Engineer: The target is a DUF6950 domain-containing protein: MNANAKLAAFVTQRNCEPFKWGKNDCCLLISDWVLFATGNDVAADFRGAYRSKTGAFKQLFKRGLNDVQSVFKDRLNPEVPIAYARRGDIALVEFNNEYVGGIVTVNAVVCVGDNGLVTLPMSAVKAVYPLEPRDV

The starting minibinder is: DWAYYMKLFFKYVDKDENNPALRDLRAEALRQIQKFKDAPNDDEELIERRESNLHKAAKAFVLAYEGQ

A model of the two together, with the target as the first chain:
């Protein structure tokens, strides 16, 4: 299955999945996508370890991390300029005055909303982390 | 408010380590961090209580740091 077909399948599968800390949240959506696309589970040690926002921060603090961006810098490939974003790349996105994880699609980014994926413009993207290592 | 003070706390915590005016506040905040990290994963009430205590301790340190 090519990369565009994998992304379409993943988005279709997750499109209506409700938000739930520790199951389907702004970081676990990203790790699920990376696992599906590459076989690498960047969040294996987080799965099932929390069920609330405060529980999520406790897990971050135990690992010397403190926010979504610090997790992405710790677990993902080095960031690239936003102009070089490709479909399937991971994005740090400003949503409701918070930074959350998203997946780059066609000139847009998808994030976990309360009742499924929501689409945001690329103007909300603050950083891009390539899905595969990239020589830029 | 919580994210703001935690960010500033981690920015400042390792600066002025020998400043006696901040020593007790730094020590209390670090103690609260360890207590927060040690809460059992399935005890949500304890996790939230310890987060609240950590917020108070981190805020007290940050305000003292910025007020000197």
């Amino acid at each position: 299955m090519n990369a565009n077909a994998k992304l379409a399948a993943f988005v279709t599968q997750r499109n209506c999945e409700p938000f739930k800390w520790g199951k389907n949240d702004c970081c676990l959506l990203i790790s699920d996508w990376v696992l599906f696309a590459t076989g690498n589970d960047v969040a294996a040690d987080f799965r099932g370890a929390y069920r609330s926002k405060t529980g999520a921060f406790k897990q971050l603090f135990k690992r010397g991390l403190n926010d979504v961006q610090s997790v992405f810098k710790d677990r993902l490939n080095p960031e690239v300029p936003i102009a070089y974003a490709r479909r399937g790349d991971i994005a740090l996105v400003e949503f409701n005055n918070e930074y959350v994880g998203g997946i780059v699609t066609v000139n847009a980014v998808v994030c976990v909303g309360d009742n499924g994926l929501v689409t945001l413009p690329m103007s909300a993207v603050k950083a891009v982390y390539p899905l595969e290592p990239r020589d830029v | 408010d919580w994210a703001y003070y935690m960010k500033l706390f981690f920015k400042y915590v390792d600066k002025d380590e020998n400043n006696p005016a901040l020593r007790d506040l730094r020590a209390e905040a670090l103690r609260q961090i360890q207590k927060f990290k040690d809460a059992p994963n399935d005890d949500e009430e304890l996790i939230e209580r310890r987060e609240s205590n950590l917020h108070k301790a981190a805020k007290a340190f940050v305000l003292a740091y910025e007020g000197q």

Analyst: All structures and outcomes here are computed predictions, untested by experiment.

Engineer: Binder Met6, in helix 1, rests against target Phe61. What is the verdict on Met6→Trp: tighter, looser or the same?

Analyst: Looser, by prediction, so the start remains the working design. No reliable bound arrangement emerges. The rigid indole may not fit where flexible methionine does.

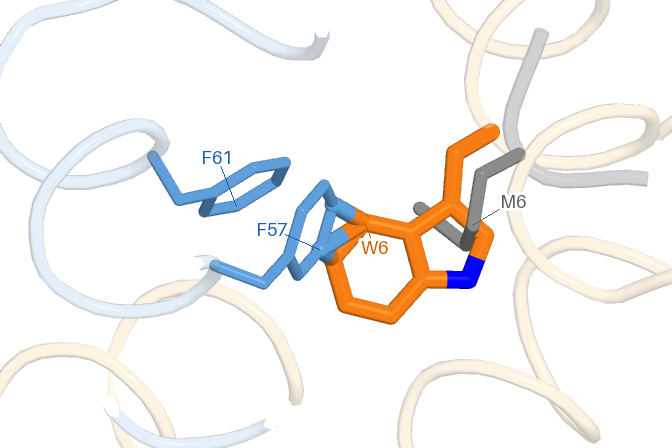
Met6→Trp near target Phe57 and Phe61, with the old side chain gray, the new one orange and target residues blue. These views use one predicted model apiece and draw its polar contacts as dashes; some don't hold up in repeat predictions, and the text doesn't count them.

Engineer: Binder Ile47, in helix 3, lies against target Thr54 and Lys58. How does Ile47→Tyr stack up against the working design?

Analyst: Far behind it in predicted binding. The binder finds no convincing placement, perhaps because a long aromatic side chain crowds the target helix.

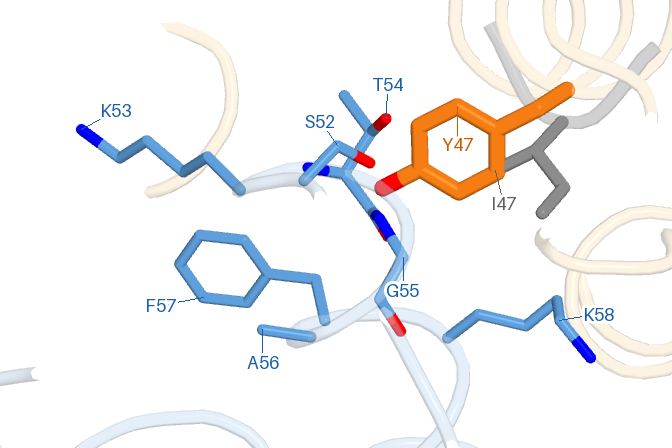
Ile47→Tyr laid onto the earlier pose, near target Thr54, Gly55 and Lys58.

Engineer: Binder Lys37, in helix 2, touches target Phe61 and Lys62. True or false: Lys37→Leu would favor binding.

Analyst: False; it is predicted to disfavor binding, and the docking becomes uncertain. Shorter, branched leucine may be unable to lie along both residues as lysine does.

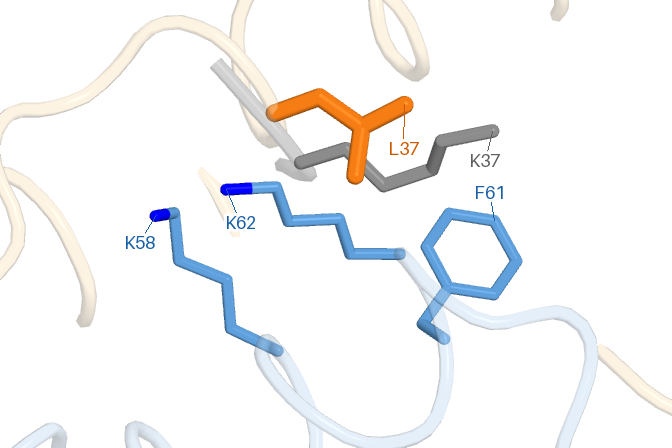
Lys37→Leu beside target Lys58, Phe61 and Lys62.

Engineer: Binder Asp42, in a loop, makes a backbone hydrogen bond to target Arg51. How does Asp42→Trp alter the interaction?

Analyst: The modelled interaction is greatly diminished, with no dependable pose. Tryptophan has the same backbone atoms, so the problem may be a change in loop shape or the loss of negative charge near the arginine.

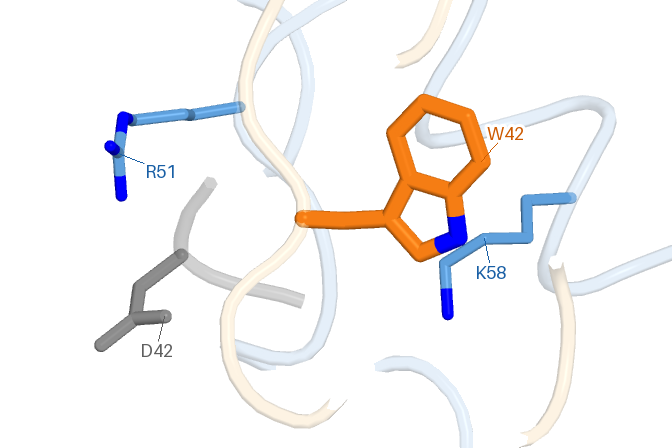
Asp42→Trp laid onto the earlier pose, near target Arg51 and Lys58.

Engineer: Binder Trp2, in helix 1, sits against target Phe57 and Phe61. Could Trp2→Phe give a tighter hold?

Analyst: Yes, a much tighter predicted hold, and this becomes the working design. Phe2 keeps both aromatic partners, and binder Ala3 now meets target Phe57. The smaller ring probably lets the helix settle closer.

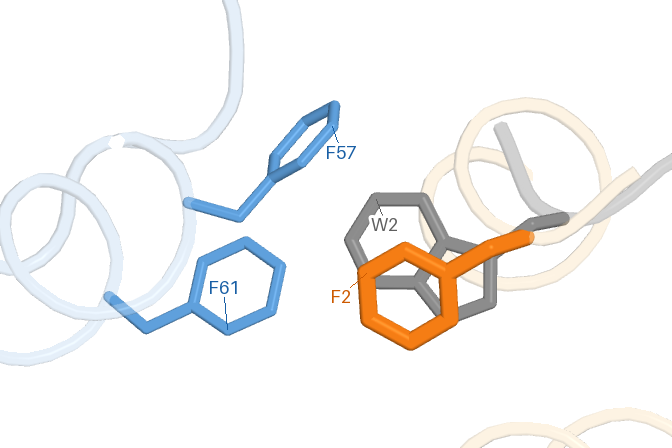
Trp2→Phe beside target Phe57 and Phe61.

Engineer: Binder Leu54, in helix 3, also contacts target Phe61. Is Leu54→Asp an improvement in binding?

Analyst: No, a large predicted regression, without a trustworthy pose. Burying a carboxylate against a phenyl ring is likely costly, since it sheds water and gains no polar partner.

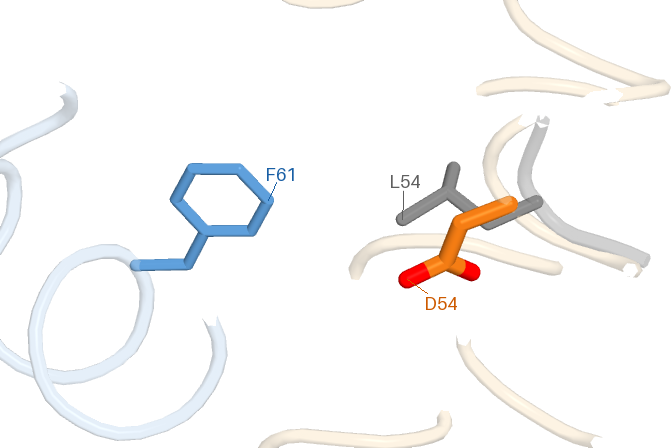
Leu54→Asp laid onto the earlier pose, near target Phe61.

Engineer: Binder Phe36, in helix 2, covers target Phe57, Lys58 and Phe61, while binder Glu51, in helix 3, meets target Thr54. Your verdict on Phe36→Trp with Glu51→Asp: tighter, looser or the same?

Analyst: Much looser in the prediction, and the placement is unresolved. Tryptophan may overfill a snug site, but its effect cannot be separated from that of the shorter acid.

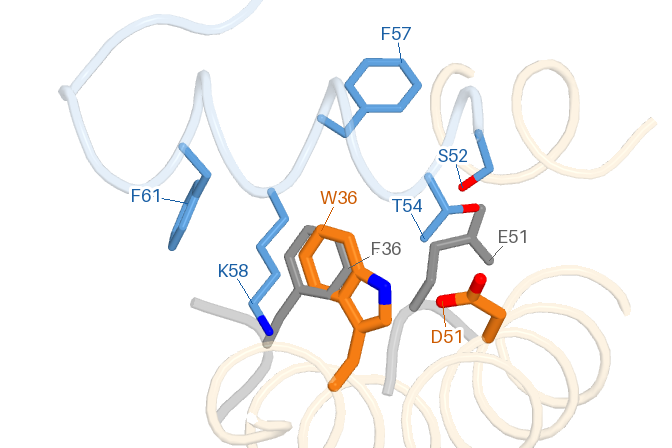
Phe36→Trp and Glu51→Asp near target Thr54, Phe57, Lys58 and Phe61.

Engineer: Pro40, in the binder's loop, grazes target Lys58, and binder Leu54 leans on target Phe61. How does Pro40→Leu with Leu54→Ile compare with the working design?

Analyst: Far behind on computed binding, with no clear docking. Losing proline could loosen the loop, and isoleucine's branching near the backbone could spoil the packing. Either or both may be responsible.

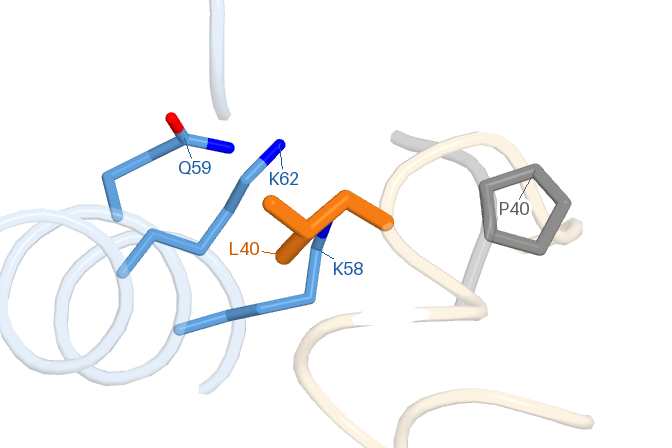
Pro40→Leu laid onto the earlier pose, near target Lys58, Gln59 and Lys62.

Engineer: Binder Ile33, in helix 2, has no consistent target contact, and Asn41, in the binder's loop, hydrogen-bonds to target Lys58 and Gln59. True or false: Ile33→Leu with Asn41→Asp would favor binding.

Analyst: True, as modelled, and both swaps enter the working design. Leu33 reaches target Phe61, while Asp41 forms a salt bridge with target Lys58 and keeps the bond to Gln59. Added nonpolar packing and charge pairing are both plausible causes, so neither gets sole credit.

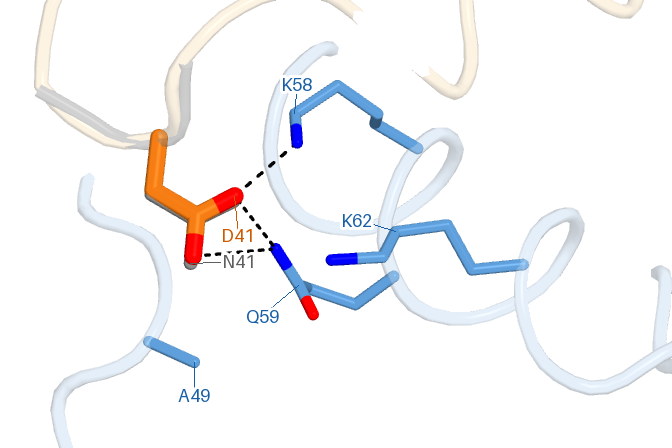
Asn41→Asp near target Lys58, Gln59 and Lys62.

Engineer: Ala39, in that loop, hydrogen-bonds through its backbone to target Lys58. What does Ala39→Val do to the interaction?

Analyst: The predicted interaction is diminished. Val39 keeps the same bond, so the contacts do not explain the drop.

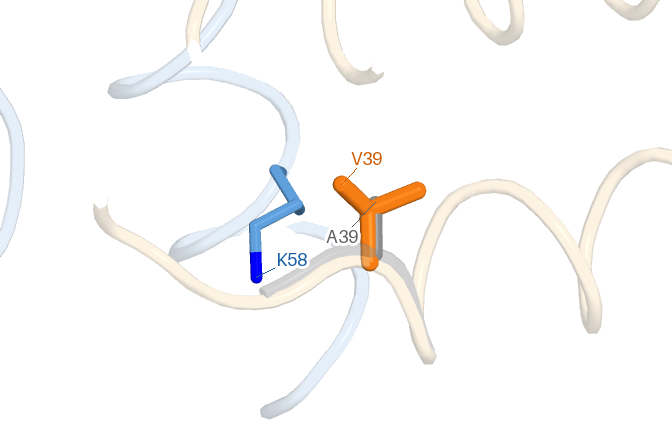
Ala39→Val beside target Lys58.

Engineer: Binder Ile47 still touches target Thr54 and Lys58. Could Ile47→Asp tighten the hold?

Analyst: No, the expected hold stays similar, and the working design keeps isoleucine. Asp47 leaves Thr54 but stays against Lys58 and forms a salt bridge with it, and binder Pro40 gains a backbone bond to that lysine. Meanwhile, the hydrogen bonds from binder Asp42 to target Arg51 and from binder Glu44 to target Ser52 disappear. The gains and losses seem to cancel.

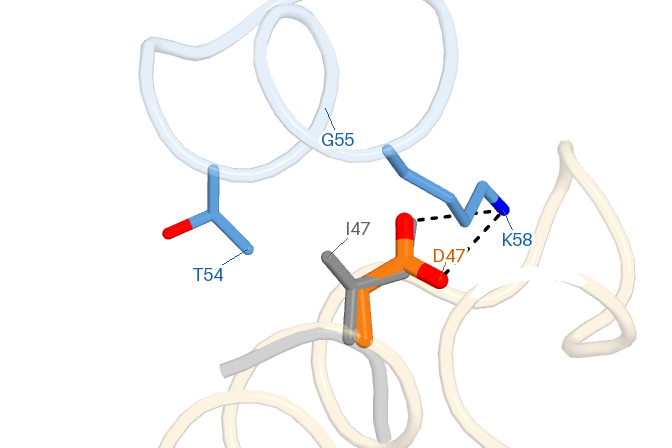
Ile47→Asp near target Thr54, Gly55 and Lys58.

Engineer: Binder Phe36 now spans target Thr54, Phe57, Lys58 and Phe61, and binder Lys37 lies along target Phe61 and Lys62. Does Phe36→His with Lys37→Arg improve binding?

Analyst: No, it is a large computed regression, and the binder sits elsewhere. His36 makes a backbone hydrogen bond to target Arg86. Arg37 bonds to the backbone of target Ala85, Thr105 and Val106 and touches Arg86, Arg87 and Val106. Polar histidine may undermine the original nonpolar patch, though arginine could contribute too.

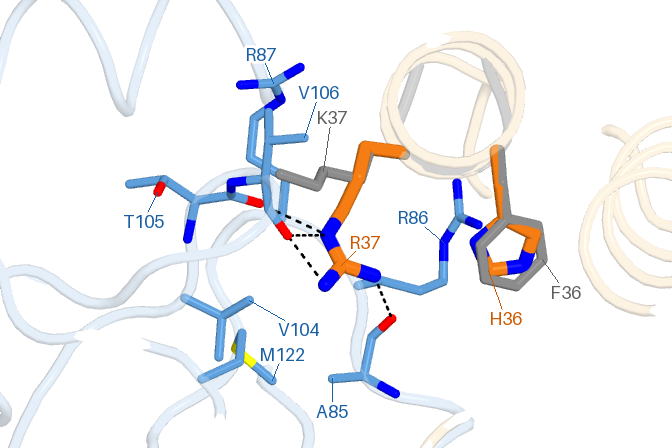
Phe36→His and Lys37→Arg near target Ala85, Arg86, Arg87, Thr105 and Val106, with the old binder laid onto the new pose.

Engineer: Binder Lys37 meets target Phe61 and Lys62, and binder Ile47 meets target Thr54 and Lys58. Is binding tighter, looser or the same with Lys37→Ala plus Ile47→Leu?

Analyst: Far looser, by prediction, with no credible pose. Alanine lacks lysine's reach and leucine branches differently from isoleucine, so packing may suffer at either site.

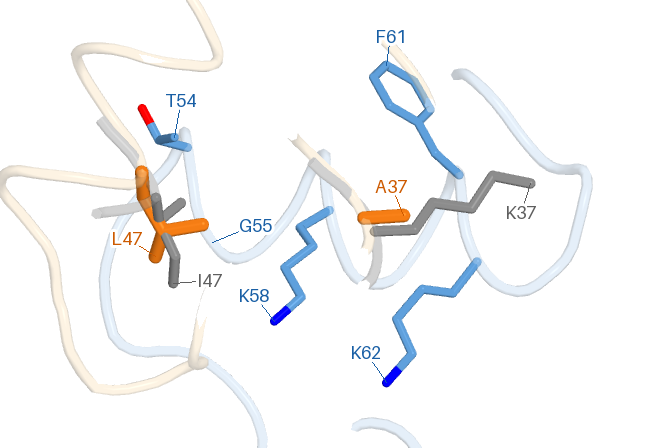
Lys37→Ala and Ile47→Leu near target Thr54, Lys58, Phe61 and Lys62.

Engineer: In helix 3, binder Glu44 lies against target Arg51, forms a salt bridge with it and hydrogen-bonds to target Ser52. Binder Glu48 only brushes target Thr54. Where does Glu44→Lys with Glu48→Gly stand against the working design?

Analyst: Far behind it in predicted binding, and no settled complex appears. Lysine may repel the arginine, and glycine may weaken the helix, but this design cannot tell those effects apart.

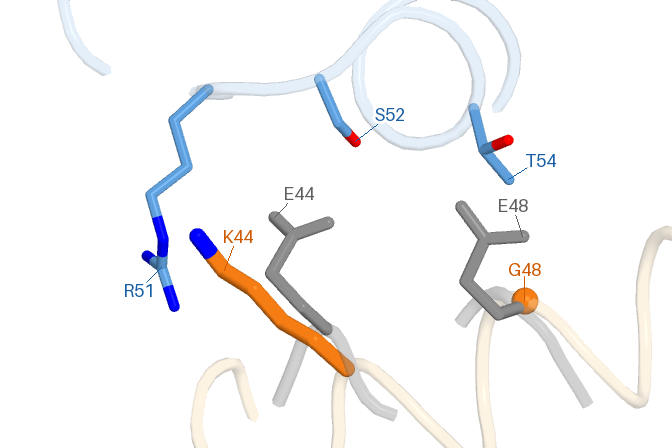
Glu44→Lys and Glu48→Gly laid onto the earlier pose, near target Arg51, Ser52 and Thr54.

Engineer: Binder Glu51 rests on target Thr54. True or false: Glu51→Ala would favor binding.

Analyst: True, according to the prediction, and the swap joins the working design. Ala51 hardly reaches Thr54, so added contact is not the explanation. Alanine may steady the helix or spare a charged group from partial burial.

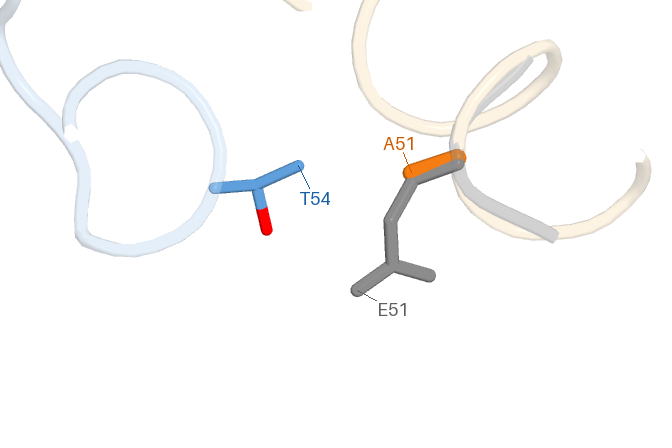
Glu51→Ala beside target Thr54.

Engineer: Binder Lys37 still runs alongside target Phe61 and Lys62. How does Lys37→Asp change the interaction?

Analyst: The computed interaction is sharply diminished. Asp37 makes a backbone hydrogen bond to target Lys58 but loses both earlier contacts, and binder Leu54 comes off target Phe61. Despite the target's nearby lysines, a long side chain seems more useful here than a negative charge.

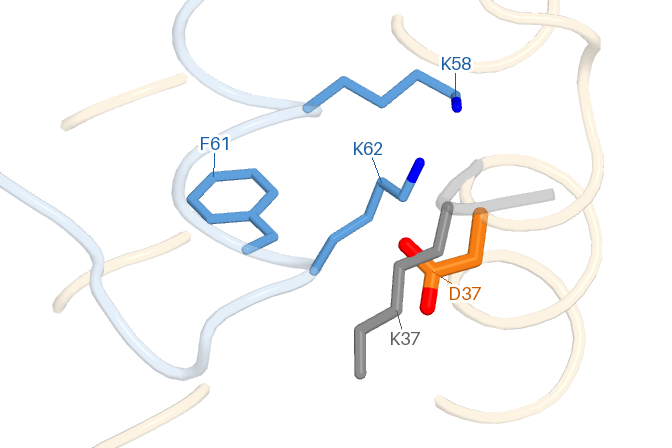
Lys37→Asp near target Lys58, Phe61 and Lys62.

Engineer: Binder Phe36 and Ile47 both touch target Thr54 and Lys58, and Phe36 also covers target Phe57 and Phe61. Could Phe36→Leu with Ile47→Val give a tighter hold?

Analyst: No, a looser predicted hold. Both positions lose Thr54, and Leu36 also loses Phe57. Binder Glu48 takes over from Glu44 in bonding to target Ser52, and binder Ala51 settles against Thr54. The smaller pair probably fills the interface less well, though each swap's share is unknown.

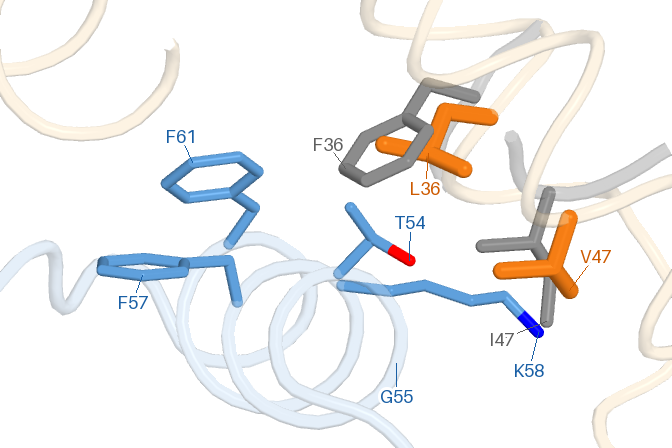
Phe36→Leu and Ile47→Val near target Thr54, Phe57, Lys58 and Phe61.

Engineer: Binder Lys37 contacts target Phe61 and Lys62, and binder Ala39 has its backbone bond to target Lys58. Is Lys37→Trp with Ala39→Tyr an improvement?

Analyst: No, a large regression in modelled binding, leaving the placement in doubt. Either bulky ring might crowd the region where helix 2 gives way to the loop.

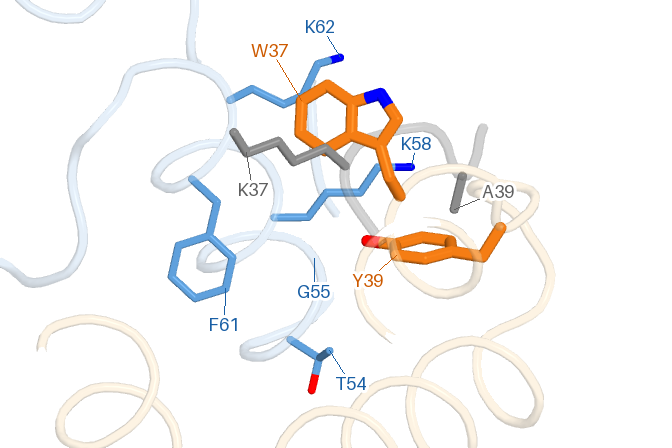
Lys37→Trp and Ala39→Tyr near target Lys58, Phe61 and Lys62.

Engineer: Which design ranks best overall?

Analyst: The one carrying Trp2→Phe, Ile33→Leu, Asn41→Asp and Glu51→Ala. It is predicted to bind far better than the start, with a confidently modelled interface: DFAYYMKLFFKYVDKDENNPALRDLRAEALRQLQKFKDAPDDDEELIERRASNLHKAAKAFVLAYEGQ

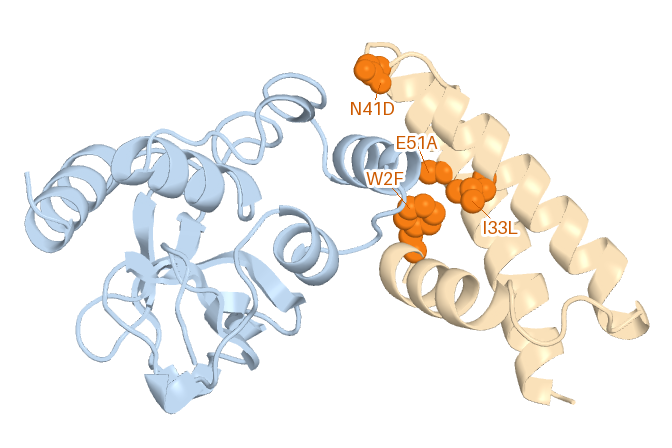
The whole final complex, with the target pale blue, the binder pale orange and side chains that differ from the start as orange spheres.

Engineer: What does this target want from a binder?

Analyst: The predictions favor a closely fitted nonpolar cover for target Phe57 and Phe61. Binder Phe2 and Phe36 touch both rings, Ala3 meets Phe57, and Met6, Phe10, Leu33, Leu54 and the long chain of Lys37 surround Phe61.

Around that patch, they favor complementary polar groups. Binder Asp41 pairs with target Lys58 and Lys62, and binder Lys7 with target Asp67. Binder Ala39 and Asp42 make backbone bonds to target Lys58 and Arg51, while binder Glu44 and Glu48 hydrogen-bond to target Ser52 and Thr54. Small alanine suits binder positions 39 and 51, and position 47 accepts isoleucine or aspartate.

They disfavor tryptophan at binder positions 2, 6 and 42, tyrosine at 47, valine at 39, leucine at 37, and aspartate at 37 or 54. Replacing binder Phe36, Pro40, Glu44 or Glu48 also looks risky, though that evidence comes only from paired swaps.